The target is the NIF system FeS cluster assembly NifU C-terminal domain-containing protein from unclassified Flavobacteriales.

Target sequence: MNDSQLLNRINQGLDEVRPYLAKDGGDVTLIKITSDYVVHVRFEGACKTCDVNQMTLKLGIQESVQKFAPEIKSVETIN

Starting nanobody sequence, numbered sequentially along the chain: DVQLQASGGGSVQAGGSLRLSCVASQNISDFKLLGWYRQVPGSQRERVALIFLGVTEYAGSVEGRFTISRDNAKNSIYLQMNNLKPEDSAVYYCRAGDSDDYWGQGTQVTVSS

This is the structural model for those sequences.
């Protein structure tokens, strides 16, 4: 699978969550995709007070990304 | 435009069980967050149990005793509450969220010793 097709599907998964994050002033940025299919993201904005804890948020985004890009092993966060 | 109707509250002795229900006026599959919260007078509303994009989260005080679930065909969210304690007494509210938040009207749970 070529890199641009994978990137588009990862972004589809992230875009599913972005409207939810935006209501609390947040966003998520794709930082990198590793050769072993780990997606690294950074949470943006002031949404540190979302009702969902940081682990639940990460795992929910992972589920959304894997829905569109099932070859992704995990989603991890970067500060 | 989305309405949530909470029910199933009541009075029960400590150690008992209750099951709360929340029916939405439209498809709950459209929401990123589904959950139950509770509030005692004079305190802030606190998280009890959430489903976020298929991932569940429980408050530590209820983990192992409460179970959140959903039935998309019935547009319903449930909270099974077992081994109830007096400190679980509160008004329980359901929530559904995506770009907006919607709240149920609340259902009272009273646990007596």
């Amino acid at each position: 699978m070529n890199d641009s097709q994978l990137l588009n599907r990862i972004n589809q998964g992230l875009d599913e969550v972005r409207p939810y994050l935006a209501k609390d002033g947040g966003d998520v940025t794709l930082i990198k995709i590793t050769s072993d299919y780990v997606v690294h993201v950074r949470f943006e904005g002031a949404c540190k007070t979302c009702d969902v804890n940081q682990m639940t948020l990460k795992l929910g985004i992972q589920e959304s990304v894997q829905k569109f890009a099932p070859e992704i092993k995990s989603v991890e966060t970067i500060n | 435009d989305v309405q949530l109707q909470a029910s199933g509250g009541g009075s029960v002795q400590a150690g008992g069980s209750l099951r709360l229900s929340c029916v939405a006026s439209q498809n709950i599959s459209d929401f990123k967050l589904l959950g139950w919260y509770r509030q005692v007078p004079g305190s802030q509303r606190e998280r009890v149990a959430l489903i976020f994009l298929g991932v569940t989260e429980y408050a530590g005080s209820v983990e192992g005793r409460f179970t959140i679930s959903r039935d998309n065909a019935k547009n319903s969210i449930y909270l099974q509450m077992n081994n109830l304690k007096p400190e679980d007494s509160a008004v329980y509210y359901c929530r559904a969220g995506d770009s907006d938040d919607y709240w149920g009207q609340g259902t009272q749970v009273t646990v007596s010793s």

All structures and binding effects here are computed, and none has been measured in a laboratory.

Round 1 makes L50F+F52V+S99T+D100E in the starting nanobody, which serves as the template. In the binder's CDR2, L50 rests on target V52, and F52 lies against target Y20, V52, T56, L57 and G60. In CDR3, S99 grazes target P19 and K23, and D100 grazes K23. In the prediction, the set appears to impair binding severely. No reliable pose emerges. Shrinking the central aromatic ring to valine is a plausible cause, though its effect is not isolated.

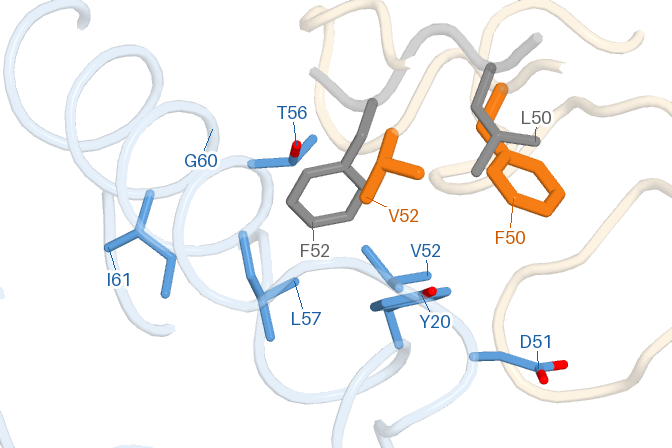
F52V and L50F near target Y20, V52, T56 and L57, with old side chains gray, new ones orange and target residues blue. These views use one predicted model apiece and draw its polar contacts as dashes; only those that persist from model to model count as bonds in the text.

Round 2 is L53F+E57D+G97K. Binder L53 contacts target V17 and G60, and G97 brushes target Y20. Binder E57 packs against target N53 and T56, hydrogen bonding to both and to the N53 backbone. The computed verdict is strongly destabilizing for binding. The nanobody cannot be placed with confidence. Aspartate keeps the charge but may be too short for those hydrogen bonds, and the added bulk elsewhere could also contribute.

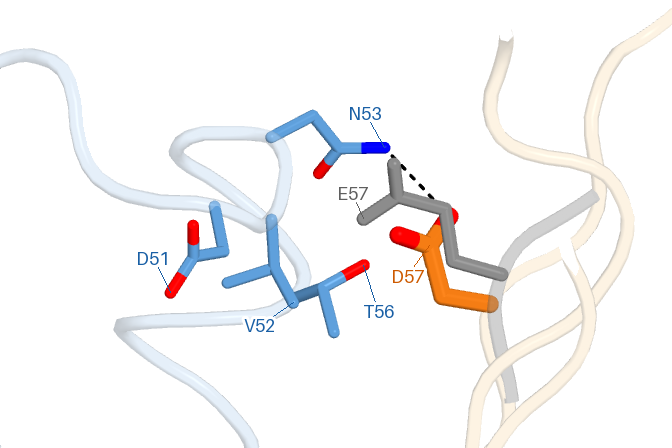
E57D beside target D51, V52, N53 and T56.

Round 3 tests E57W alone, replacing the glutamate that bonds to target N53 and T56. Checked in silico, it looks like a major downgrade. There is no dependable pose, and this time a single change is responsible. Tryptophan probably cannot stand in for a carboxylate as a hydrogen bond acceptor, and it may crowd the site.

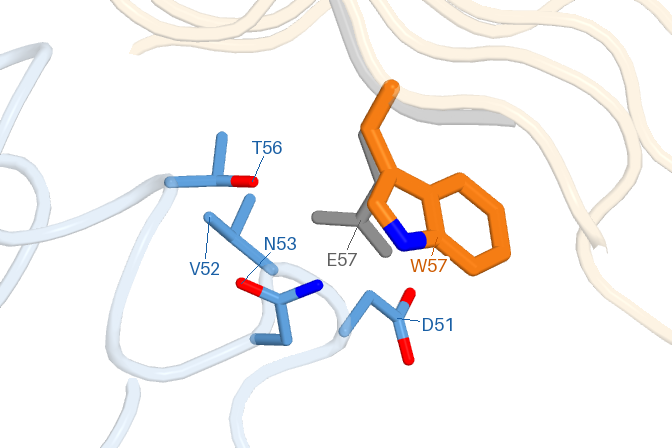
E57W laid onto the template's pose, near target N53 and T56.

Round 4 combines F52Y+E57I+D98Y+S99Y. It alters the central ring and the hydrogen-bonding glutamate, along with binder D98, whose backbone bonds to target K23, and its lightly touching neighbour S99. These changes appear to weaken predicted binding greatly. The complex is too uncertain to read. Isoleucine cannot make the glutamate's side-chain bonds, and the hydroxyl added at binder position 52 may be costly to bury.

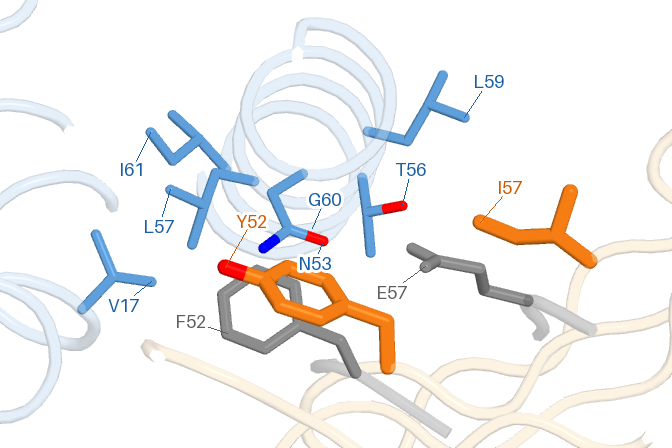
F52Y and E57I with target V17, N53, T56, L57 and G60.

Round 5 brings L33M+V55Y+S99P. Binder L33, in CDR1, leans on target Y20, binder V55 sits on target T56 and L59, and S99 skims target P19 and K23. The predicted effect on binding is strongly destabilizing. The methionine retains Y20, the tyrosine lies on target L59, G60 and E63, and the proline meets P19 and Y20 with a backbone bond to K23. Binder F52 loses target G60, so the larger tyrosine may be gaining its contacts at the expense of the central packing.

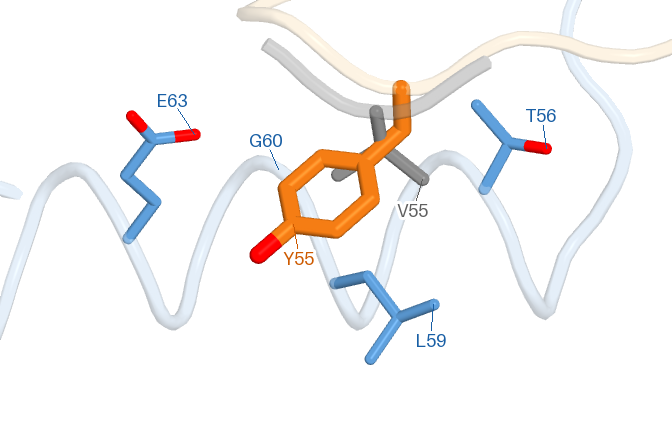
V55Y among target T56, L59, G60 and E63.

Round 6 is L33A+V55I+E57F+D101S. The old residues supply, in order, packing on target Y20, packing on target T56 and L59, the hydrogen bonds to target N53 and T56, and a salt bridge to target K23. By computation, this looks like a much poorer binder. No credible pose is found, perhaps because polar anchors are removed from both CDR2 and CDR3.

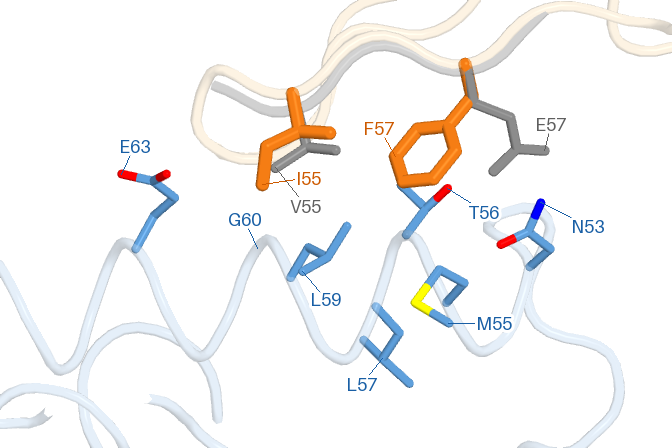
E57F and V55I overlaid on the template's pose, with target N53, T56 and L59.

Round 7 tries F52L+E57W+R95Y+D101Y. Besides the CDR2 ring and glutamate, it replaces binder R95, which pairs with target D51 but lies near the like charge of target K23, and binder D101, which pairs with K23. Modelled binding appears to suffer badly. The binding geometry is left unresolved. E57W does comparable damage by itself, so little can be learned about the other changes.

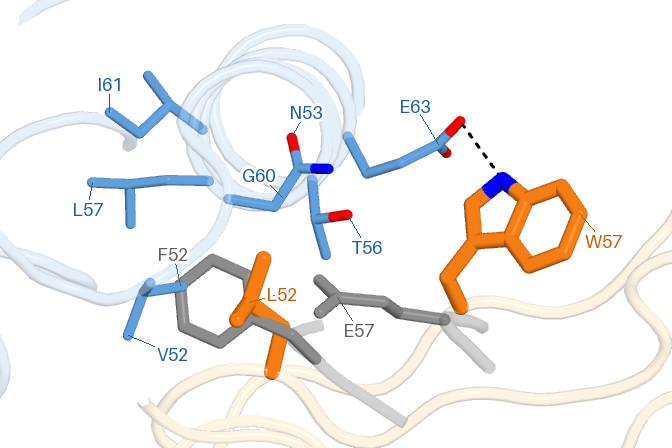
F52L and E57W near target V52, N53, T56 and L57.

Round 8 makes L50N+F52W+D98E+D100S. Binder L50 and F52 share target V52, with the ring also reaching target Y20, T56, L57 and G60. Binder D98 bonds to target K23 through its backbone, and D100 just reaches K23. The computed verdict is destabilizing for binding. Tryptophan keeps most of the ring's contacts, trades G60 for target V17 and bonds to the L57 backbone. The asparagine and new glutamate make only glancing contacts, the serine makes no steady one, and binder E57 stops packing on target N53. These losses may outweigh anything the larger ring adds.

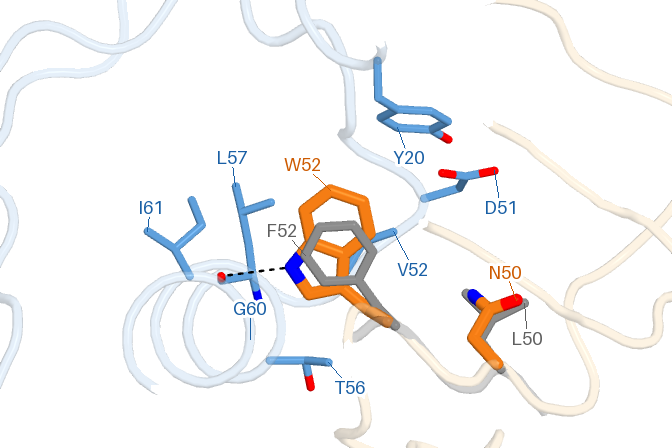
F52W and L50N with target Y20, D51, V52, T56 and L57.

Round 9 is the single change L50I, at the leucine resting on target V52. In silico it looks like a wash, and the template stays as it is. Isoleucine touches the same valine, suggesting that either aliphatic shape can cover this small hydrophobic spot.

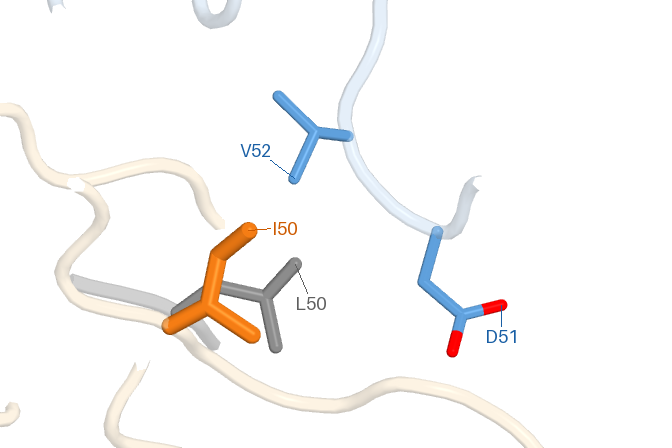
L50I beside target D51 and V52.

Round 10 introduces L33N+V55K+E57L+D98E. Binder L33 contacts target Y20, V55 contacts target T56 and L59, E57 bonds to target N53 and T56, and the D98 backbone bonds to target K23. The combination appears to cut predicted binding sharply. It yields no trustworthy pose. A likely reason is that polar groups replace hydrophobic packing while a hydrophobic group replaces the hydrogen bond acceptor.

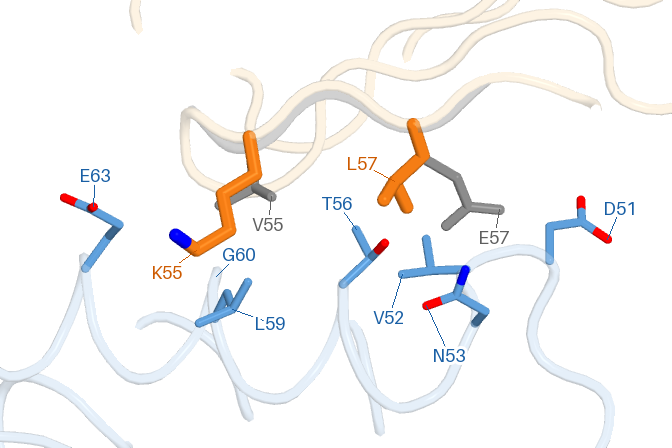
E57L and V55K placed on the template's pose, near target N53, T56, L59 and E63.

Round 11 tests L53G, removing the side chain that covers target V17 and G60. The change is predicted to destabilize binding. Glycine only brushes target E63, and binder F52 loses target T56. Binder K32 gains a salt bridge to target E16, packing on V17 and a hydrogen bond to target S64, but these apparently do not repay the lost hydrophobic contact. Glycine may also loosen the loop.

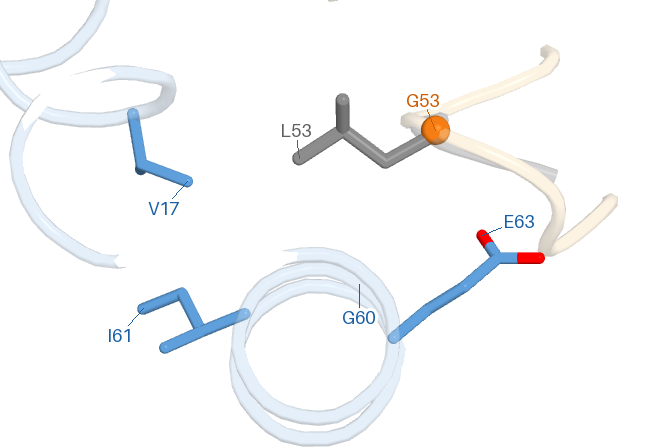
L53G with target V17, G60, I61 and E63.

Round 12 is E57H+G97I+D101S, affecting the hydrogen bonds to target N53 and T56, a faint contact with target Y20 and the salt bridge to target K23. Checked computationally, it looks like a steep downgrade. No pose is firm enough to show new contacts. Histidine is polar but probably cannot reproduce the glutamate's geometry, and losing the salt bridge may add to the cost.

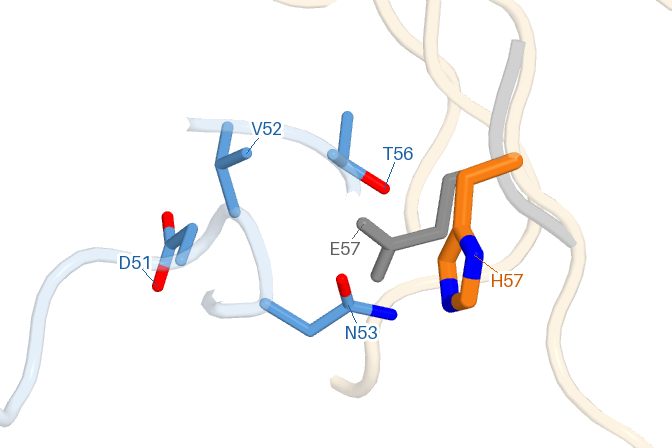
E57H superposed on the template's pose, beside target V52, N53 and T56.

Round 13 makes K32I+R95G+G97K+D98Q. Binder K32 lies on target E16 and Y20, R95 pairs with target D51 close to target K23, G97 grazes Y20, and the D98 backbone bonds to K23. The set appears to improve predicted binding and becomes the template. Isoleucine packs on target V17 and Y20, the new lysine takes over the D51 salt bridge, the glycine has no steady contact, and the glutamine skims target P19, Y20 and K23. Binder L33 also gains D51, and F52 gains V17. Moving the positive charge may preserve the pairing while easing repulsion from K23, though no single change can be credited. G97K also features in round 2, where R95 remains and CDR2 is altered, so context probably matters.

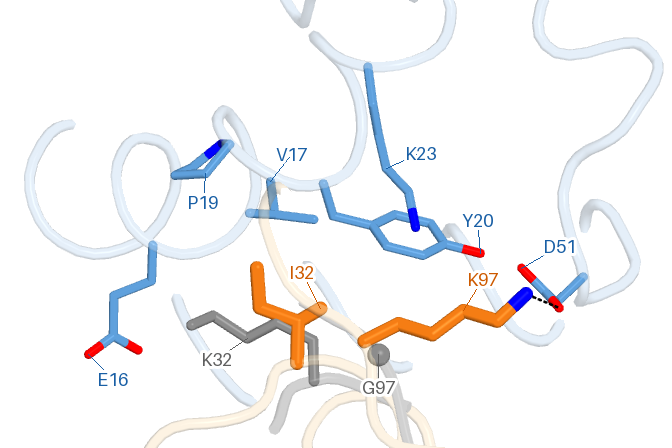
K32I and G97K with target E16, V17, Y20, K23 and D51.

Round 14 applies L50F+F52Y+E57T to this template. Binder L50 now touches target D51 and V52, F52 spans target V17, Y20, V52, T56, L57 and G60, and E57 still bonds to target N53 and T56. The modelled verdict is heavily destabilizing for binding. No convincing complex forms. Threonine is probably too short to replace the glutamate, and the tyrosine hydroxyl is again a suspect.

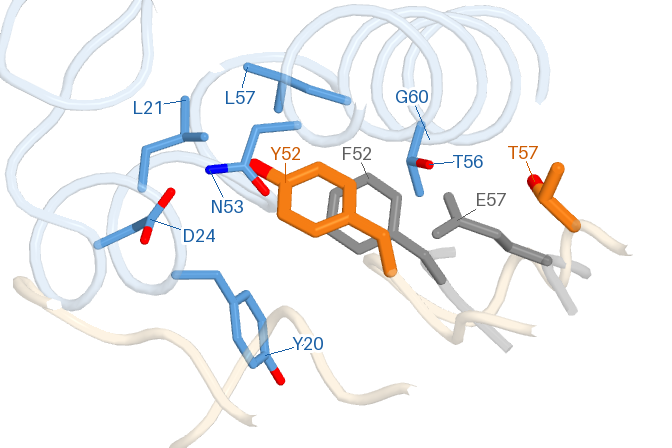
F52Y and E57T near target Y20, N53, T56, L57 and G60.

Round 15 is L33I+F52E+S99H. Binder L33 sits against target Y20 and D51, F52 fills the central patch, and S99 lightly meets target P19 and K23. In silico, this looks like a far weaker binder. Its placement is uncertain, most plausibly because a carboxylate is expensive to bury on the largely nonpolar surface that the ring covers.

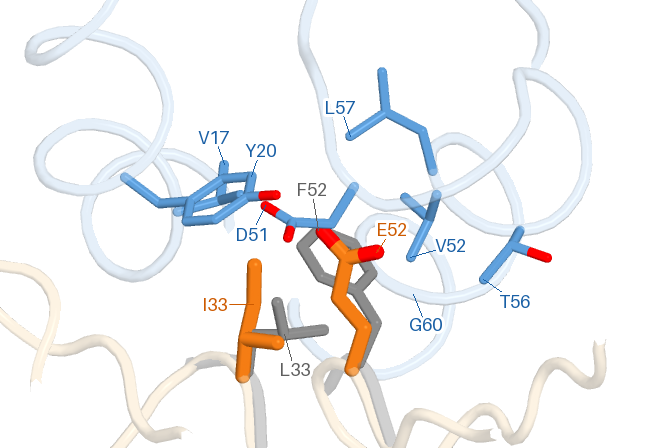
F52E and L33I laid onto the template's pose, with target V17, Y20, D51, V52 and L57.

Round 16 tries L33V+S99N+D101T, changing the leucine on target Y20 and D51, the serine near target P19 and K23, and the aspartate paired with K23. These appear to impair computed binding greatly. Valine keeps only Y20, asparagine bonds to K23 through its backbone, and threonine makes no lasting contact. Binder L50 also loses target V52. The missing salt bridge and thinner packing are both likely contributors.

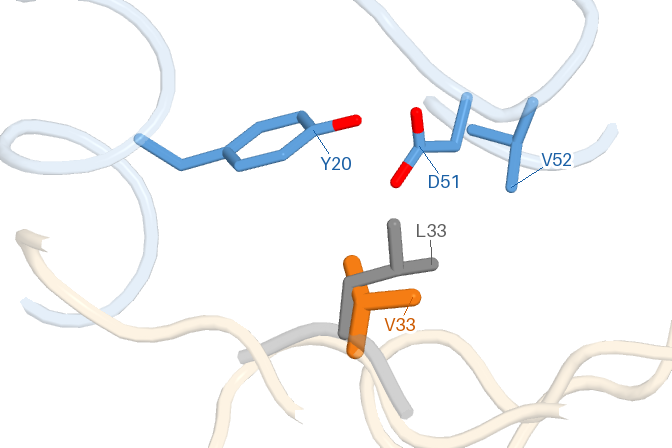
L33V beside target Y20, D51 and V52.

Round 17 makes I32A+L50F+D100Y. Binder I32 contacts target V17 and Y20, L50 contacts target D51 and V52, and D100 grazes target K23. The predicted verdict is stabilizing for binding, and this variant becomes the template. Alanine keeps only Y20, while the phenylalanine and tyrosine have the same partners as their predecessors. Elsewhere, binder L53 gains target I61, and Q98 packs on target P19 and bonds to the backbone of target E16. The smaller residue at position 32 may let the loops settle closer, but the changes are not separated here.

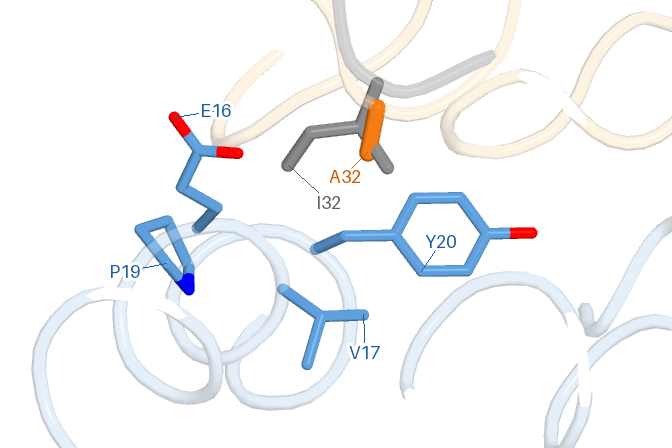
I32A with target E16, V17, P19 and Y20.

Round 18 is L33N+L53G+S99Q+D101W. In this template, binder L33 touches target D51, L53 covers target V17, G60 and I61, S99 skims target P19 and K23, and D101 packs and pairs with K23. By computation, it looks like a large downgrade. No reliable pose remains. L53G alone is unfavorable in round 11, and giving up the salt bridge probably compounds the loss.

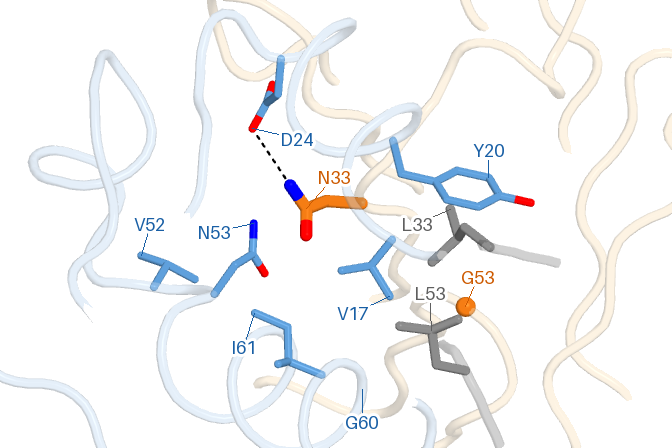
L53G and L33N near target V17, Y20, G60 and I61.

Round 19 tests F50L, restoring leucine where the phenylalanine rests on target D51 and V52. It appears to improve predicted binding and is carried forward. Leucine has the same partners, so the contacts do not explain the gain. The result does suggest that the benefit in round 17 comes from I32A, D100Y or both, in spite of L50F.

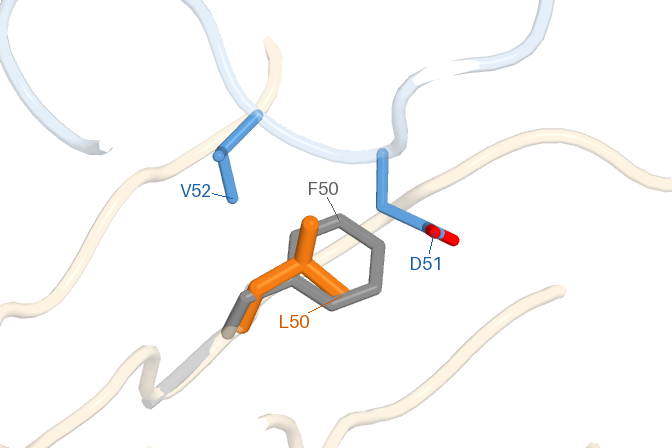
F50L beside target D51 and V52.

The best design is the product of round 19, which differs from the start by K32A+R95G+G97K+D98Q+D100Y. It is predicted to bind far better than the starting nanobody, with a confidently modelled interface.

Final sequence: DVQLQASGGGSVQAGGSLRLSCVASQNISDFALLGWYRQVPGSQRERVALIFLGVTEYAGSVEGRFTISRDNAKNSIYLQMNNLKPEDSAVYYCGAKQSYDYWGQGTQVTVSS

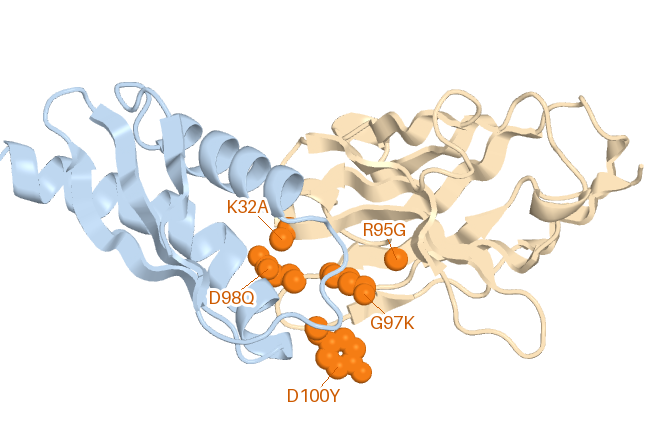
The whole final complex, with the target pale blue, the binder pale orange and side chains that differ from the start as orange spheres.

For this target, the predictions favor a hydrophobic CDR2 with a polar anchor beside it. Binder F52 supplies an aromatic ring across target V17, Y20, V52, T56, L57 and G60. Aliphatic binder residues surround it: L33 on target Y20 and D51, leucine or isoleucine at position 50 on target V52, L53 on target V17, G60 and I61, and V55 on target T56, L59 and G60. The anchor is binder E57, whose length and carboxylate seem to suit target N53 and T56. Every variant that replaces it loses a reliable pose, although only E57W is tested alone.

Around that core, the predictions favor complementary charges. Target D51 takes a salt bridge from binder K97, introduced together with glycine at position 95, and hydrogen bonds from framework Y37 and R47, the latter to its backbone. Target K23 pairs with binder D101. The best design also has a small A32 against target Y20, Q98 bonding to the backbone of target E16 and Y20, and a peripheral Y100, though their separate contributions are unknown.

The changes to avoid are replacing binder E57, stripping the side chain from L53 and choosing phenylalanine over leucine at position 50. Variants that alter binder L33, F52, V55, S99 or D101 are also all predicted to bind worse, but always carry other changes, so those warnings are less certain. The predictions favor keeping the CDR2 core and both salt bridges while exploring binder positions 32, 95, 97, 98 and 100.